The starting design is a 63-residue helical minibinder, modelled against a Fusobacteriota protein of the ribosomal L7Ae/L30e/S12e/Gadd45 family.

Target sequence: MKNSDLPERTCAVCRSKKTKDQLFRIVEKNGEFIYDREQKIQSRGSYVCRTHECVKRLLKHRKYKMDISELTKMVDDLKKNSKDYMGILNAMKSSQFLTFGINMVFEDIEKVHFLIIAEDISEKNDKKIISKAKEQGIKYIHYGNKNQLGEVFGKAEINVIGVKNKKVARGLME

Starting binder: MTRFQRELFEIYELYDERGRRKGYSEEEISRHLRRLMWRFQGDRREVEEFIRLAEEELRRKRQ

Co-folded model of the target and the binder:
């Protein structure tokens, strides 16, 4: 069913019309714009697509000047809103398409098509896994933290998840 | 300098200037910029190396 009941707004950056759930809301305060994360500020709002492209263009925008901490919040929400990686991972908790931990990923590396790397992985292991991924042509993201990833799969911590199914990996890359 | 590097340097200069006017420390500005650039580029090592070089260049220009 089309969600035509949600109001549409025009993106201030790319001029596309989208429903409000597909847009960030920003509100002017004292000559600068702040991110209205919950869309509750009682003021006239401007809207920006929840896309990396539009947020990246916002960085140098002359009119919509934002504090760097507000931009960081928006970028963090892009990761959460563009793909429901946690929901996808949870749906696969009983599958055999996944390998867990940097050591097992390296052992199965020829079968791995996509990597999910915990954001709090050690710098040493981060360098190792990224180097291997580039060598093998495997795309990757940084997402969540070790405890969050482990919790989904009933483990204490997971630093890296390898996706060993080509179709599943393709869906995660988009 | 590549197009990628030029764009990153321009962004770094812009937010260093804005952040300093608001009283952010150099460390706070760098922390935010690393997070932003890692999210846009995906290559953590290259972003960190470039940020370090950009910080050094800005300090040199300010002497």
């Amino acid at each position: 069913m089309k969600n035509s009941d949600l109001p549409e707004r025009t993106c201030a950056v790319c001029r596309s019309k989208k429903t409000k759930d597909q847009l960030f809301r920003i509100v002017e305060k004292n000559g600068e714009f702040i991110y209205d994360r919950e869309q509750k500020i009682q003021s006239r709002g401007s809207y920006v697509c929840r896309t990396h492209e539009c947020v990246k263009r916002l960085l140098k925008h002359r009119k919509y000047k934002m504090d760097i901490s507000e931009l960081t919040k928006m970028v963090d929400d892009l990761k959460k809103n563009s793909k429901d990686y946690m929901g996808i991972l949870n749906a696969m908790k009983s599958s055999q398409f996944l390998t867990f931990g940097i050591n097992m990923v390296f052992e199965d590396i020829e079968k791995v098509h996509f990597l999910i790397i915990a954001e709090d992985i050690s710098e040493k292991n981060d360098k190792k896994i990224i180097s291997k991924a580039k060598e093998q042509g495997i795309k990757y993201i940084h997402y969540g933290n070790k405890n969050q990833l482990g919790e989904v799969f009933g483990k204490a911590e997971i630093n890296v998840i390898g996706v060993k199914n080509k179709k599943v990996a393709r869906g995660l890359m988009e | 300098m590549t197009r990628f590097q030029r764009e990153l340097f321009e962004i770094y200069e812009l937010y260093d200037e804005r952040g300093r006017r608001k009283g952010y420390s150099e460390e706070e500005i760098s922390r935010h910029l690393r997070r932003l650039m890692w999210r846009f580029q995906g290559d953590r090592r290259e972003v960190e190396e470039f940020i370090r070089l950009a910080e050094e260049e800005l300090r040199r220009k300010r002497q």

Every structure and change in binding described here is computed, not measured.

Binder helices 1 and 2 cover a largely nonpolar patch, with Ile11, Tyr15, Leu33, Leu36 and Phe40 spread over target Leu59, Ile68, Leu71 and Val75. Salt bridges line the rim, and binder helix 3 lies by target Asp126 and Lys127. Each mutant alters the current lead, the best binder so far.

## Mutant 1

Problem: Does p.Arg18Gln/p.Ile29Phe help, hurt or make no difference?

Solution: It hurts predicted binding. Binder Arg18 originally rests against target Lys65, and Ile29 grazes target Ile68. The mutant cannot be placed reliably, and neither mutation can be blamed alone.

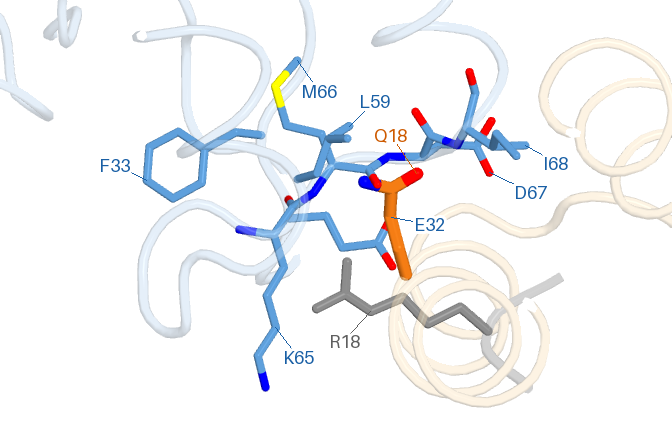
Position 18 in p.Arg18Gln, old side chain gray and new orange, with target residues including Lys65 and Asp67 in blue. Dashes in these pictures mark polar contacts in a single prediction; the text goes by what most predictions agree on, which may be fewer bonds.

## Mutant 2

Problem: Is p.Phe40Tyr a stronger or weaker binder than the current lead?

Solution: A far weaker one, by prediction. Phe40, on binder helix 2, nestles among target His52, Val55, Lys56, Leu59 and Val75. No dependable complex emerges with tyrosine, perhaps because this site lacks room for a hydroxyl at the ring's tip.

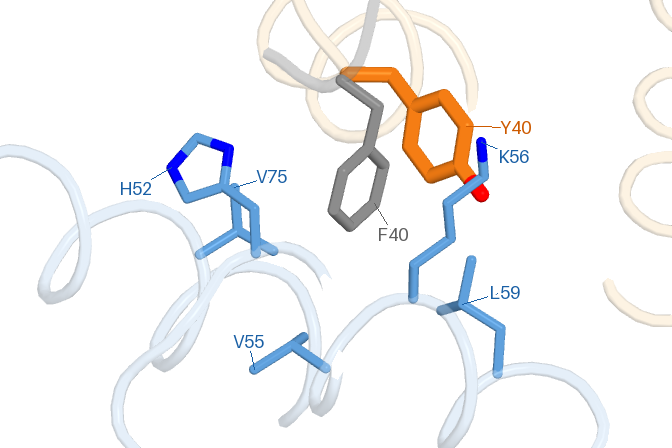
The p.Phe40Tyr site with target His52, Val55, Leu59 and Val75.

## Mutant 3

Problem: Where does p.Leu33Phe land relative to the current lead?

Solution: About on par in predicted binding, so it is not kept. Either side chain reaches target Ile68 from helix 2, suggesting room for a larger nonpolar group. Elsewhere, binder Glu10 loses its salt bridge to target Lys60, and binder Tyr24 slips off target Ile68.

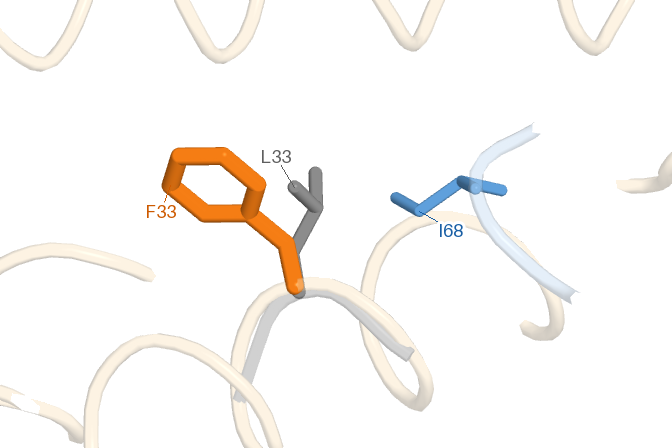
The p.Leu33Phe site with target Ile68.

## Mutant 4

Problem: If the current lead acquires p.Tyr15Leu/p.Arg39Lys, which way does binding move?

Solution: Probably nowhere; the prediction stays flat, and the lead stands. As the binder shifts, Leu15 keeps target Leu71 but loses tyrosine's contacts with target Leu59 and Ile68. Lys39 stays against target Val75 and Asp76 and adds a backbone hydrogen bond to target His52, possibly offsetting the loss.

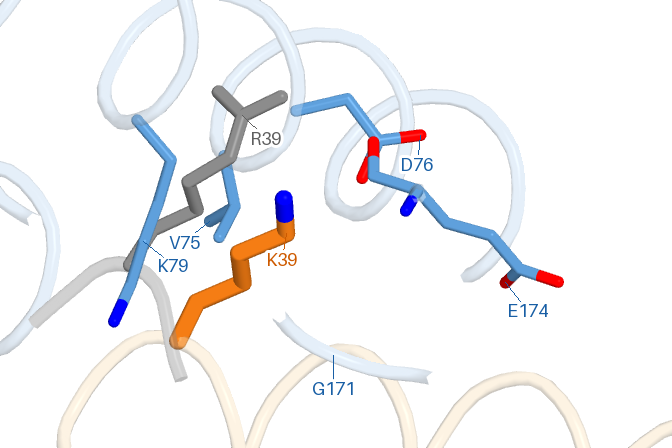
The p.Arg39Lys site with target Val75, Asp76 and Lys79.

## Mutant 5

Problem: How does p.Tyr15Ala alter the interaction?

Solution: The predicted interaction is greatly diminished, with no trustworthy arrangement. From helix 1, Tyr15 hydrogen-bonds to the backbone of target Leu59 and covers target Leu59, Ile68 and Leu71. Since leucine is tolerated alongside Lys39, lost nonpolar bulk likely matters more than the lost hydroxyl.

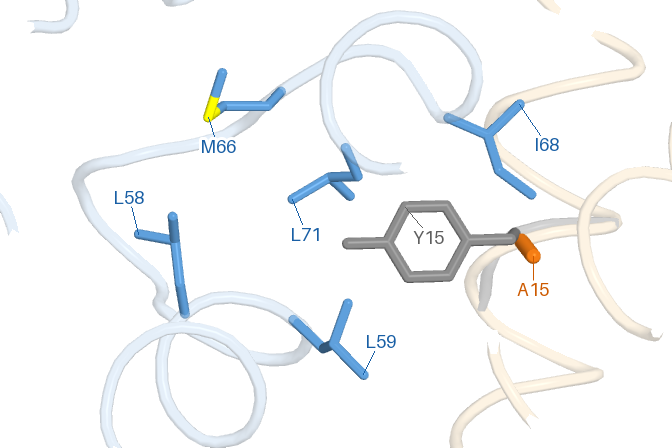
The p.Tyr15Ala site with target Leu59, Ile68 and Leu71.

## Mutant 6

Problem: Is p.Arg45Asp helpful, harmful or neutral?

Solution: Neutral, as computed, and it is not adopted. This helix 3 position trades contact with target Lys127 for a salt bridge to target Lys134, while binder Trp38 reaches target His142. The new contacts bring no evident net gain.

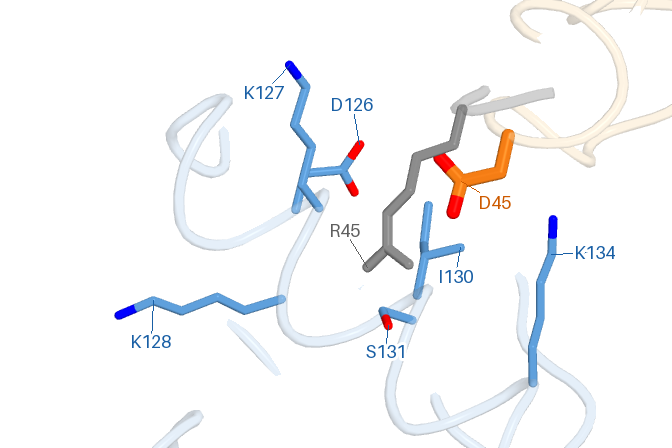
The p.Arg45Asp site with target Lys127 and Lys134.

## Mutant 7

Problem: Does p.Tyr24Glu/p.Asp43Asn make a stronger binder or a weaker one?

Solution: A weaker one is predicted, its placement uncertain. In the binder's loops, Tyr24 hydrogen-bonds to target Asp67 and leans on target Ile68, while Asp43 pairs with target Lys134. Glutamate may repel target Asp67, and asparagine removes a charge; these effects are not separated.

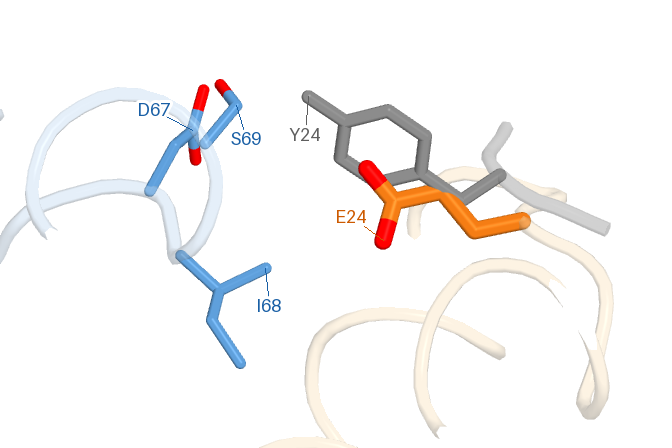
The p.Tyr24Glu site with target Asp67, Ile68 and Ser69.

## Mutant 8

Problem: Where does p.Leu33Asn stand against the current lead?

Solution: Below it in predicted binding, with no clear fit. Leucine and phenylalanine both lie against target Ile68, so polar asparagine is probably a poor partner for that hydrocarbon surface.

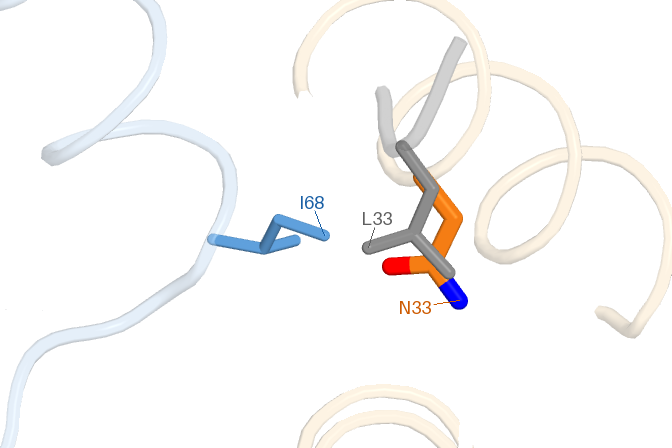
The p.Leu33Asn site with target Ile68.

## Mutant 9

Problem: Which way would binding move with p.Met37Trp/p.Asp43Ile?

Solution: Sharply downward, the prediction says. Binder Met37 only brushes target Leu59, and Asp43 forms a salt bridge with target Lys134. Tryptophan may crowd the interface and isoleucine cannot pair charges, but without a credible complex the cause stays open.

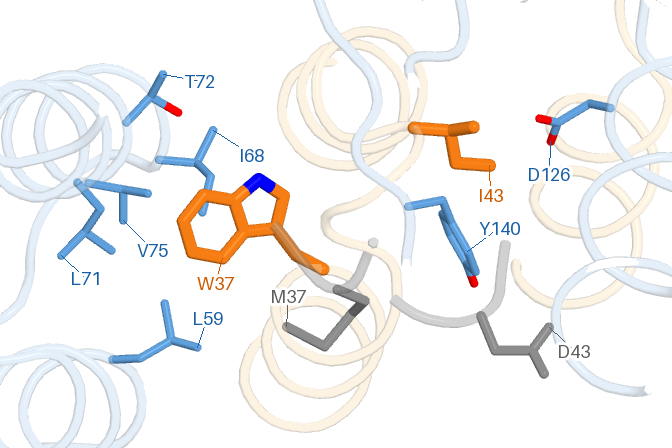
The p.Met37Trp/p.Asp43Ile sites with target residues including Leu59, Leu71 and Asp126.

## Mutant 10

Problem: What does p.Glu7Asp/p.Leu14Phe/p.Tyr24Asn/p.Phe40Ile do to the interaction?

Solution: It greatly diminishes the computed interaction. In the lead, Glu7 pairs with target Lys56, Leu14 touches target Lys60, Tyr24 bonds to target Asp67, and Phe40 sits by target Val55 and Leu59. The replacements' contacts are unresolved, and no single culprit emerges.

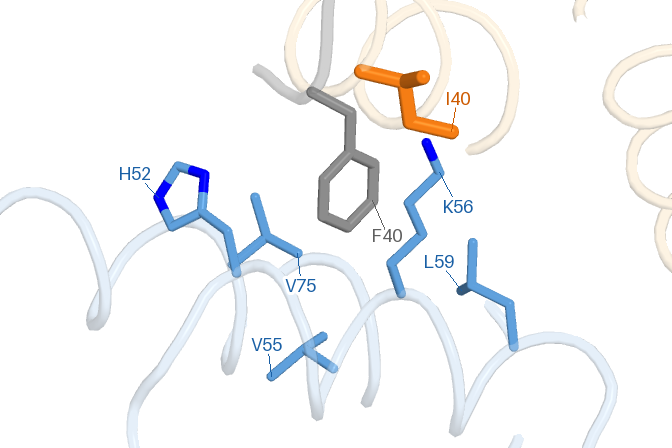
The p.Phe40Ile site with target Val55, Lys56 and Leu59.

## Mutant 11

Problem: Does p.Lys22Phe help, hurt or change nothing?

Solution: It is predicted to hurt, leaving the binder's position unclear. Lys22, at the end of binder helix 1, forms salt bridges with target Glu32 and Asp67. An uncharged ring presumably suits this acidic spot poorly.

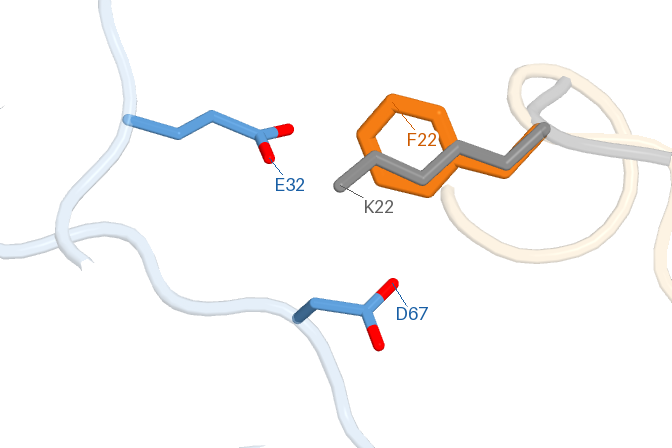
The p.Lys22Phe site with target Glu32 and Asp67.

## Mutant 12

Problem: Is p.Ile11Tyr/p.Arg18Tyr stronger or weaker than the current lead?

Solution: Far weaker, as modelled, with no settled complex. Binder Ile11 normally sits against target Leu59 and Lys60, and Arg18 against target Lys65. Bulky rings may keep helix 1 from seating, though either could be responsible.

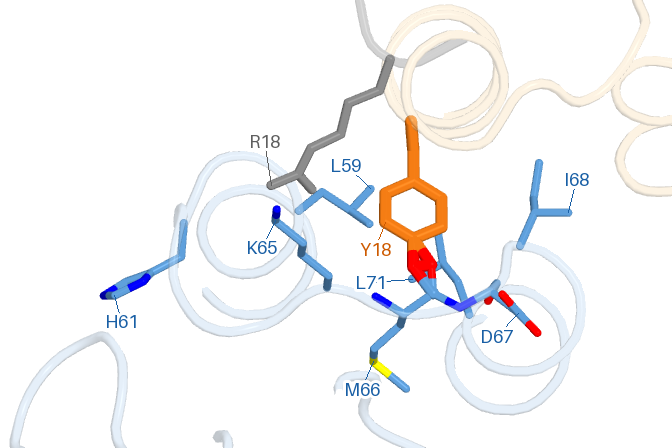
The p.Arg18Tyr site with target Leu59, Lys65 and Met66.

## Mutant 13

Problem: Where does p.Arg44Asp land relative to the current lead?

Solution: Above it in predicted binding, and it becomes the lead. On helix 3, Arg44's salt bridge to target Asp126 disappears, and Asp44 finds no lasting partner. The binder shifts, and its Leu36 leaves target Ile68. These losses do not explain the gain.

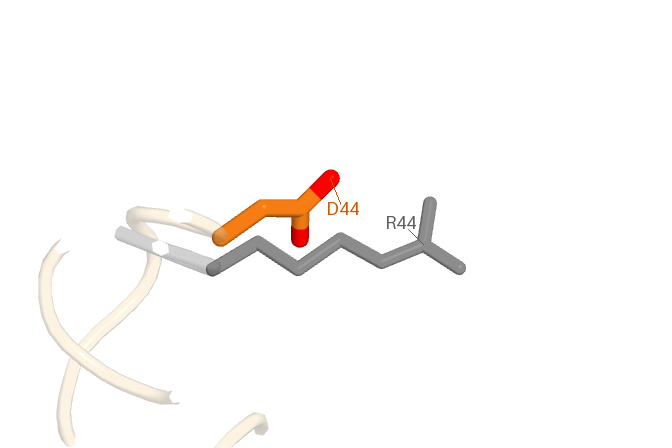
The p.Arg44Asp site, with no target residue near enough to draw.

## Mutant 14

Problem: If the current lead acquires p.Arg39Leu/p.Phe40Gln, where does binding go?

Solution: Upward, by prediction, and both mutations carry forward. Beforehand, binder Arg39 contacts target His52, Val75 and Lys80. The binder shifts again, and Leu39 settles among target His52, Val55, Lys56, Leu59 and Val75, the site Phe40 holds in the starting design. Gln40 keeps only target Lys56, while binder Trp38 gains target His52 and Val75. Leucine appears to inherit the ring's nonpolar role, although neither mutation is tested alone.

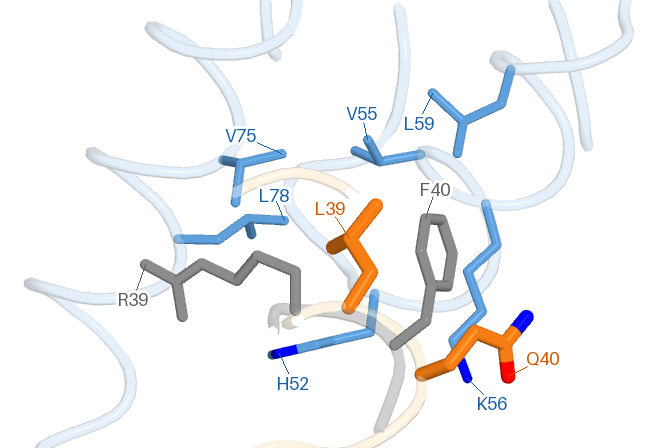
The p.Arg39Leu/p.Phe40Gln sites with target His52, Val55, Lys56, Leu59 and Val75.

## Mutant 15

Problem: How does p.His32Lys/p.Gln40Phe alter the interaction?

Solution: The modelled interaction is diminished, and the pair is dropped. Lys32, on helix 2, still touches target Ile68 and Ser69 but loses histidine's contact and hydrogen bond with target Thr72. Phe40 adds target Leu59, making position 32 the likelier, though unproven, cause.

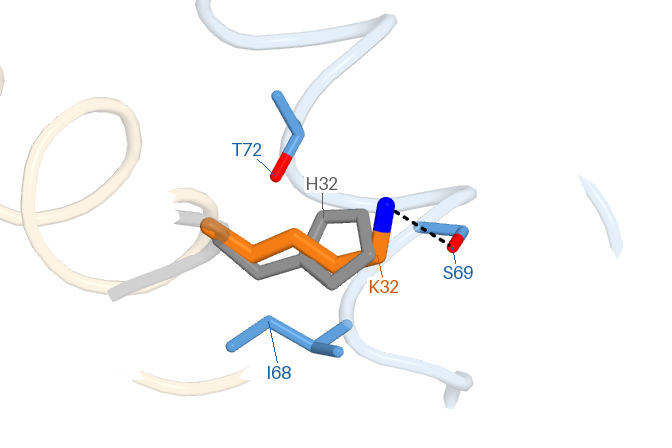
The p.His32Lys site with target Ile68, Ser69 and Thr72.

## Mutant 16

Problem: Is p.Ile11Pro helpful, harmful or neutral?

Solution: Very harmful to predicted binding, with no convincing fit. Proline lacks the backbone hydrogen that a helix needs, so it probably distorts binder helix 1 just where Ile11 meets target Leu59 and Lys60.

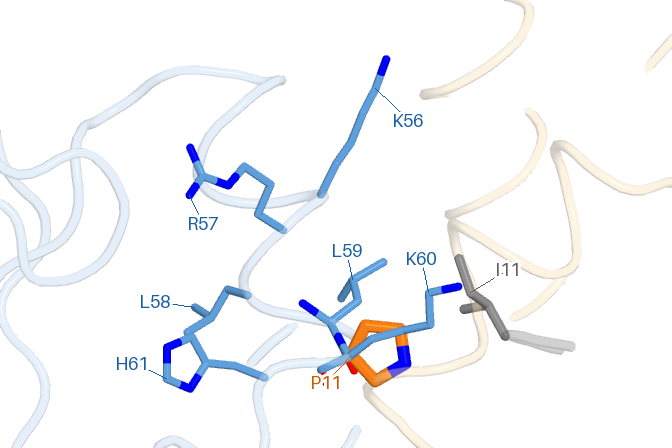
The p.Ile11Pro site with target Leu59 and Lys60.

## Mutant 17

Problem: Does p.Ser30Arg make a stronger binder or a weaker one?

Solution: A stronger one, as computed, and it takes the lead. Neither residue at this helix 2 position touches the target consistently, and binder Leu36 loses target Leu71. The contacts offer no explanation.

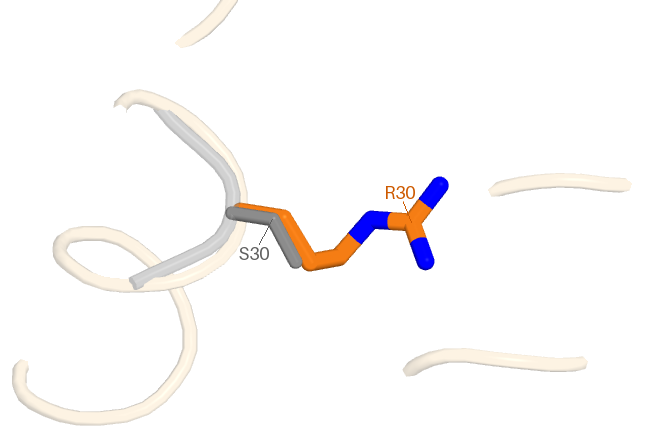
The p.Ser30Arg site, with no target residue near enough to draw.

## Mutant 18

Problem: Where does p.Lys22Glu/p.Leu33Phe stand against the current lead?

Solution: Far below it in predicted binding, and its placement is unreliable. Phe33, which replaces a leucine against target Ile68, is neutral alone in the starting design. Suspicion therefore falls on Glu22, which brings negative charge where lysine pairs with target Glu32 and Asp67.

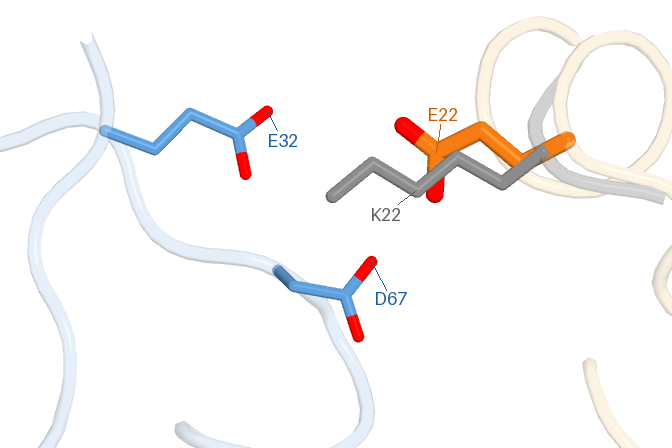
The p.Lys22Glu site with target Glu32 and Asp67.

## Mutant 19

Problem: Which way would binding move with p.Arg18Glu/p.Glu26Asp/p.Arg35Phe/p.Gln40Phe?

Solution: Upward, the prediction says, and all are kept. Glu18 removes a positive charge near target Lys65 without gaining a steady partner, and position 26 has none before or after. Phe35 gives up arginine's salt bridge to target Asp76 and lies across target Thr72, Val75 and Asp76. Phe40 keeps target Lys56 and adds target Leu59, while binder Arg3 and Phe4 reach target Glu123 and Glu119, respectively. Less repulsion and more nonpolar contact may both contribute, but no mutation earns sole credit.

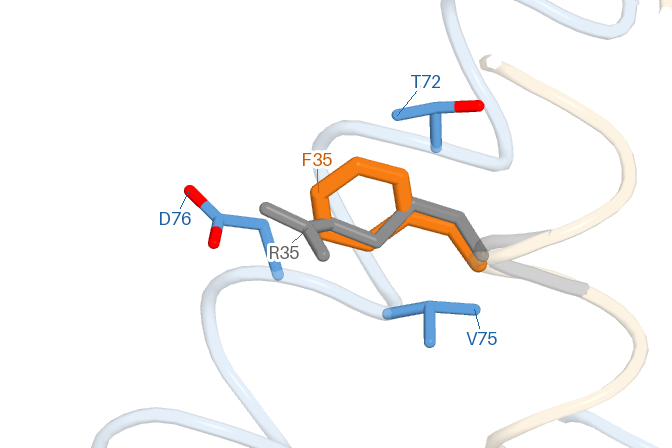
The p.Arg35Phe site with target Thr72, Val75 and Asp76.

## The best design

Mutant 19 is the overall best, predicted to bind far better than the start, with a confidently modelled interface. It carries p.Arg18Glu/p.Glu26Asp/p.Ser30Arg/p.Arg35Phe/p.Arg39Leu/p.Arg44Asp, with position 40 back to phenylalanine.

Final binder: MTRFQRELFEIYELYDEEGRRKGYSDEEIRRHLRFLMWLFQGDDREVEEFIRLAEEELRRKRQ

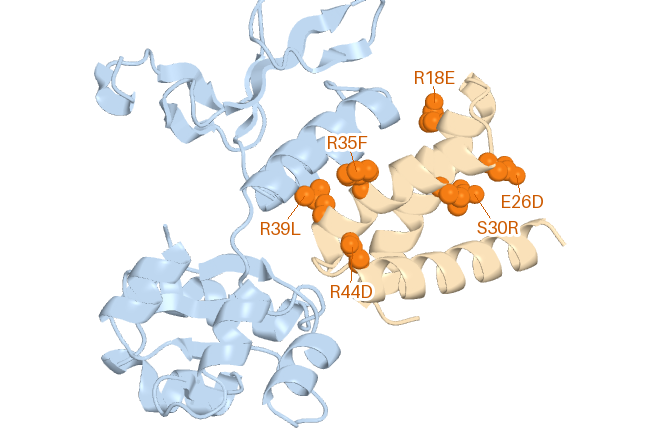
The final complex, target pale blue and binder pale orange, with side chains that differ from the start as orange spheres.

## What this target wants

The predictions favor broad nonpolar coverage. Binder Tyr15, Leu33 and Leu36 supply it around target Ile68, while binder Phe35, Trp38, Leu39 and Phe40 cover the surface around target His52, Leu59 and Val75.

At the rim, they favor a positive residue at binder position 22 facing target Glu32 and Asp67, and probably the hydrogen bonds from binder Tyr24 and His32 to target Asp67 and Thr72. Binder Arg30 and Asp44 are favored for unclear reasons, though Asp44 pairs with target Lys79 in the final model.

The predictions disfavor proline at binder position 11, a tiny side chain at 15, loss of positive charge at 22, polar asparagine at 33 and, at least in the starting arrangement, tyrosine at 40.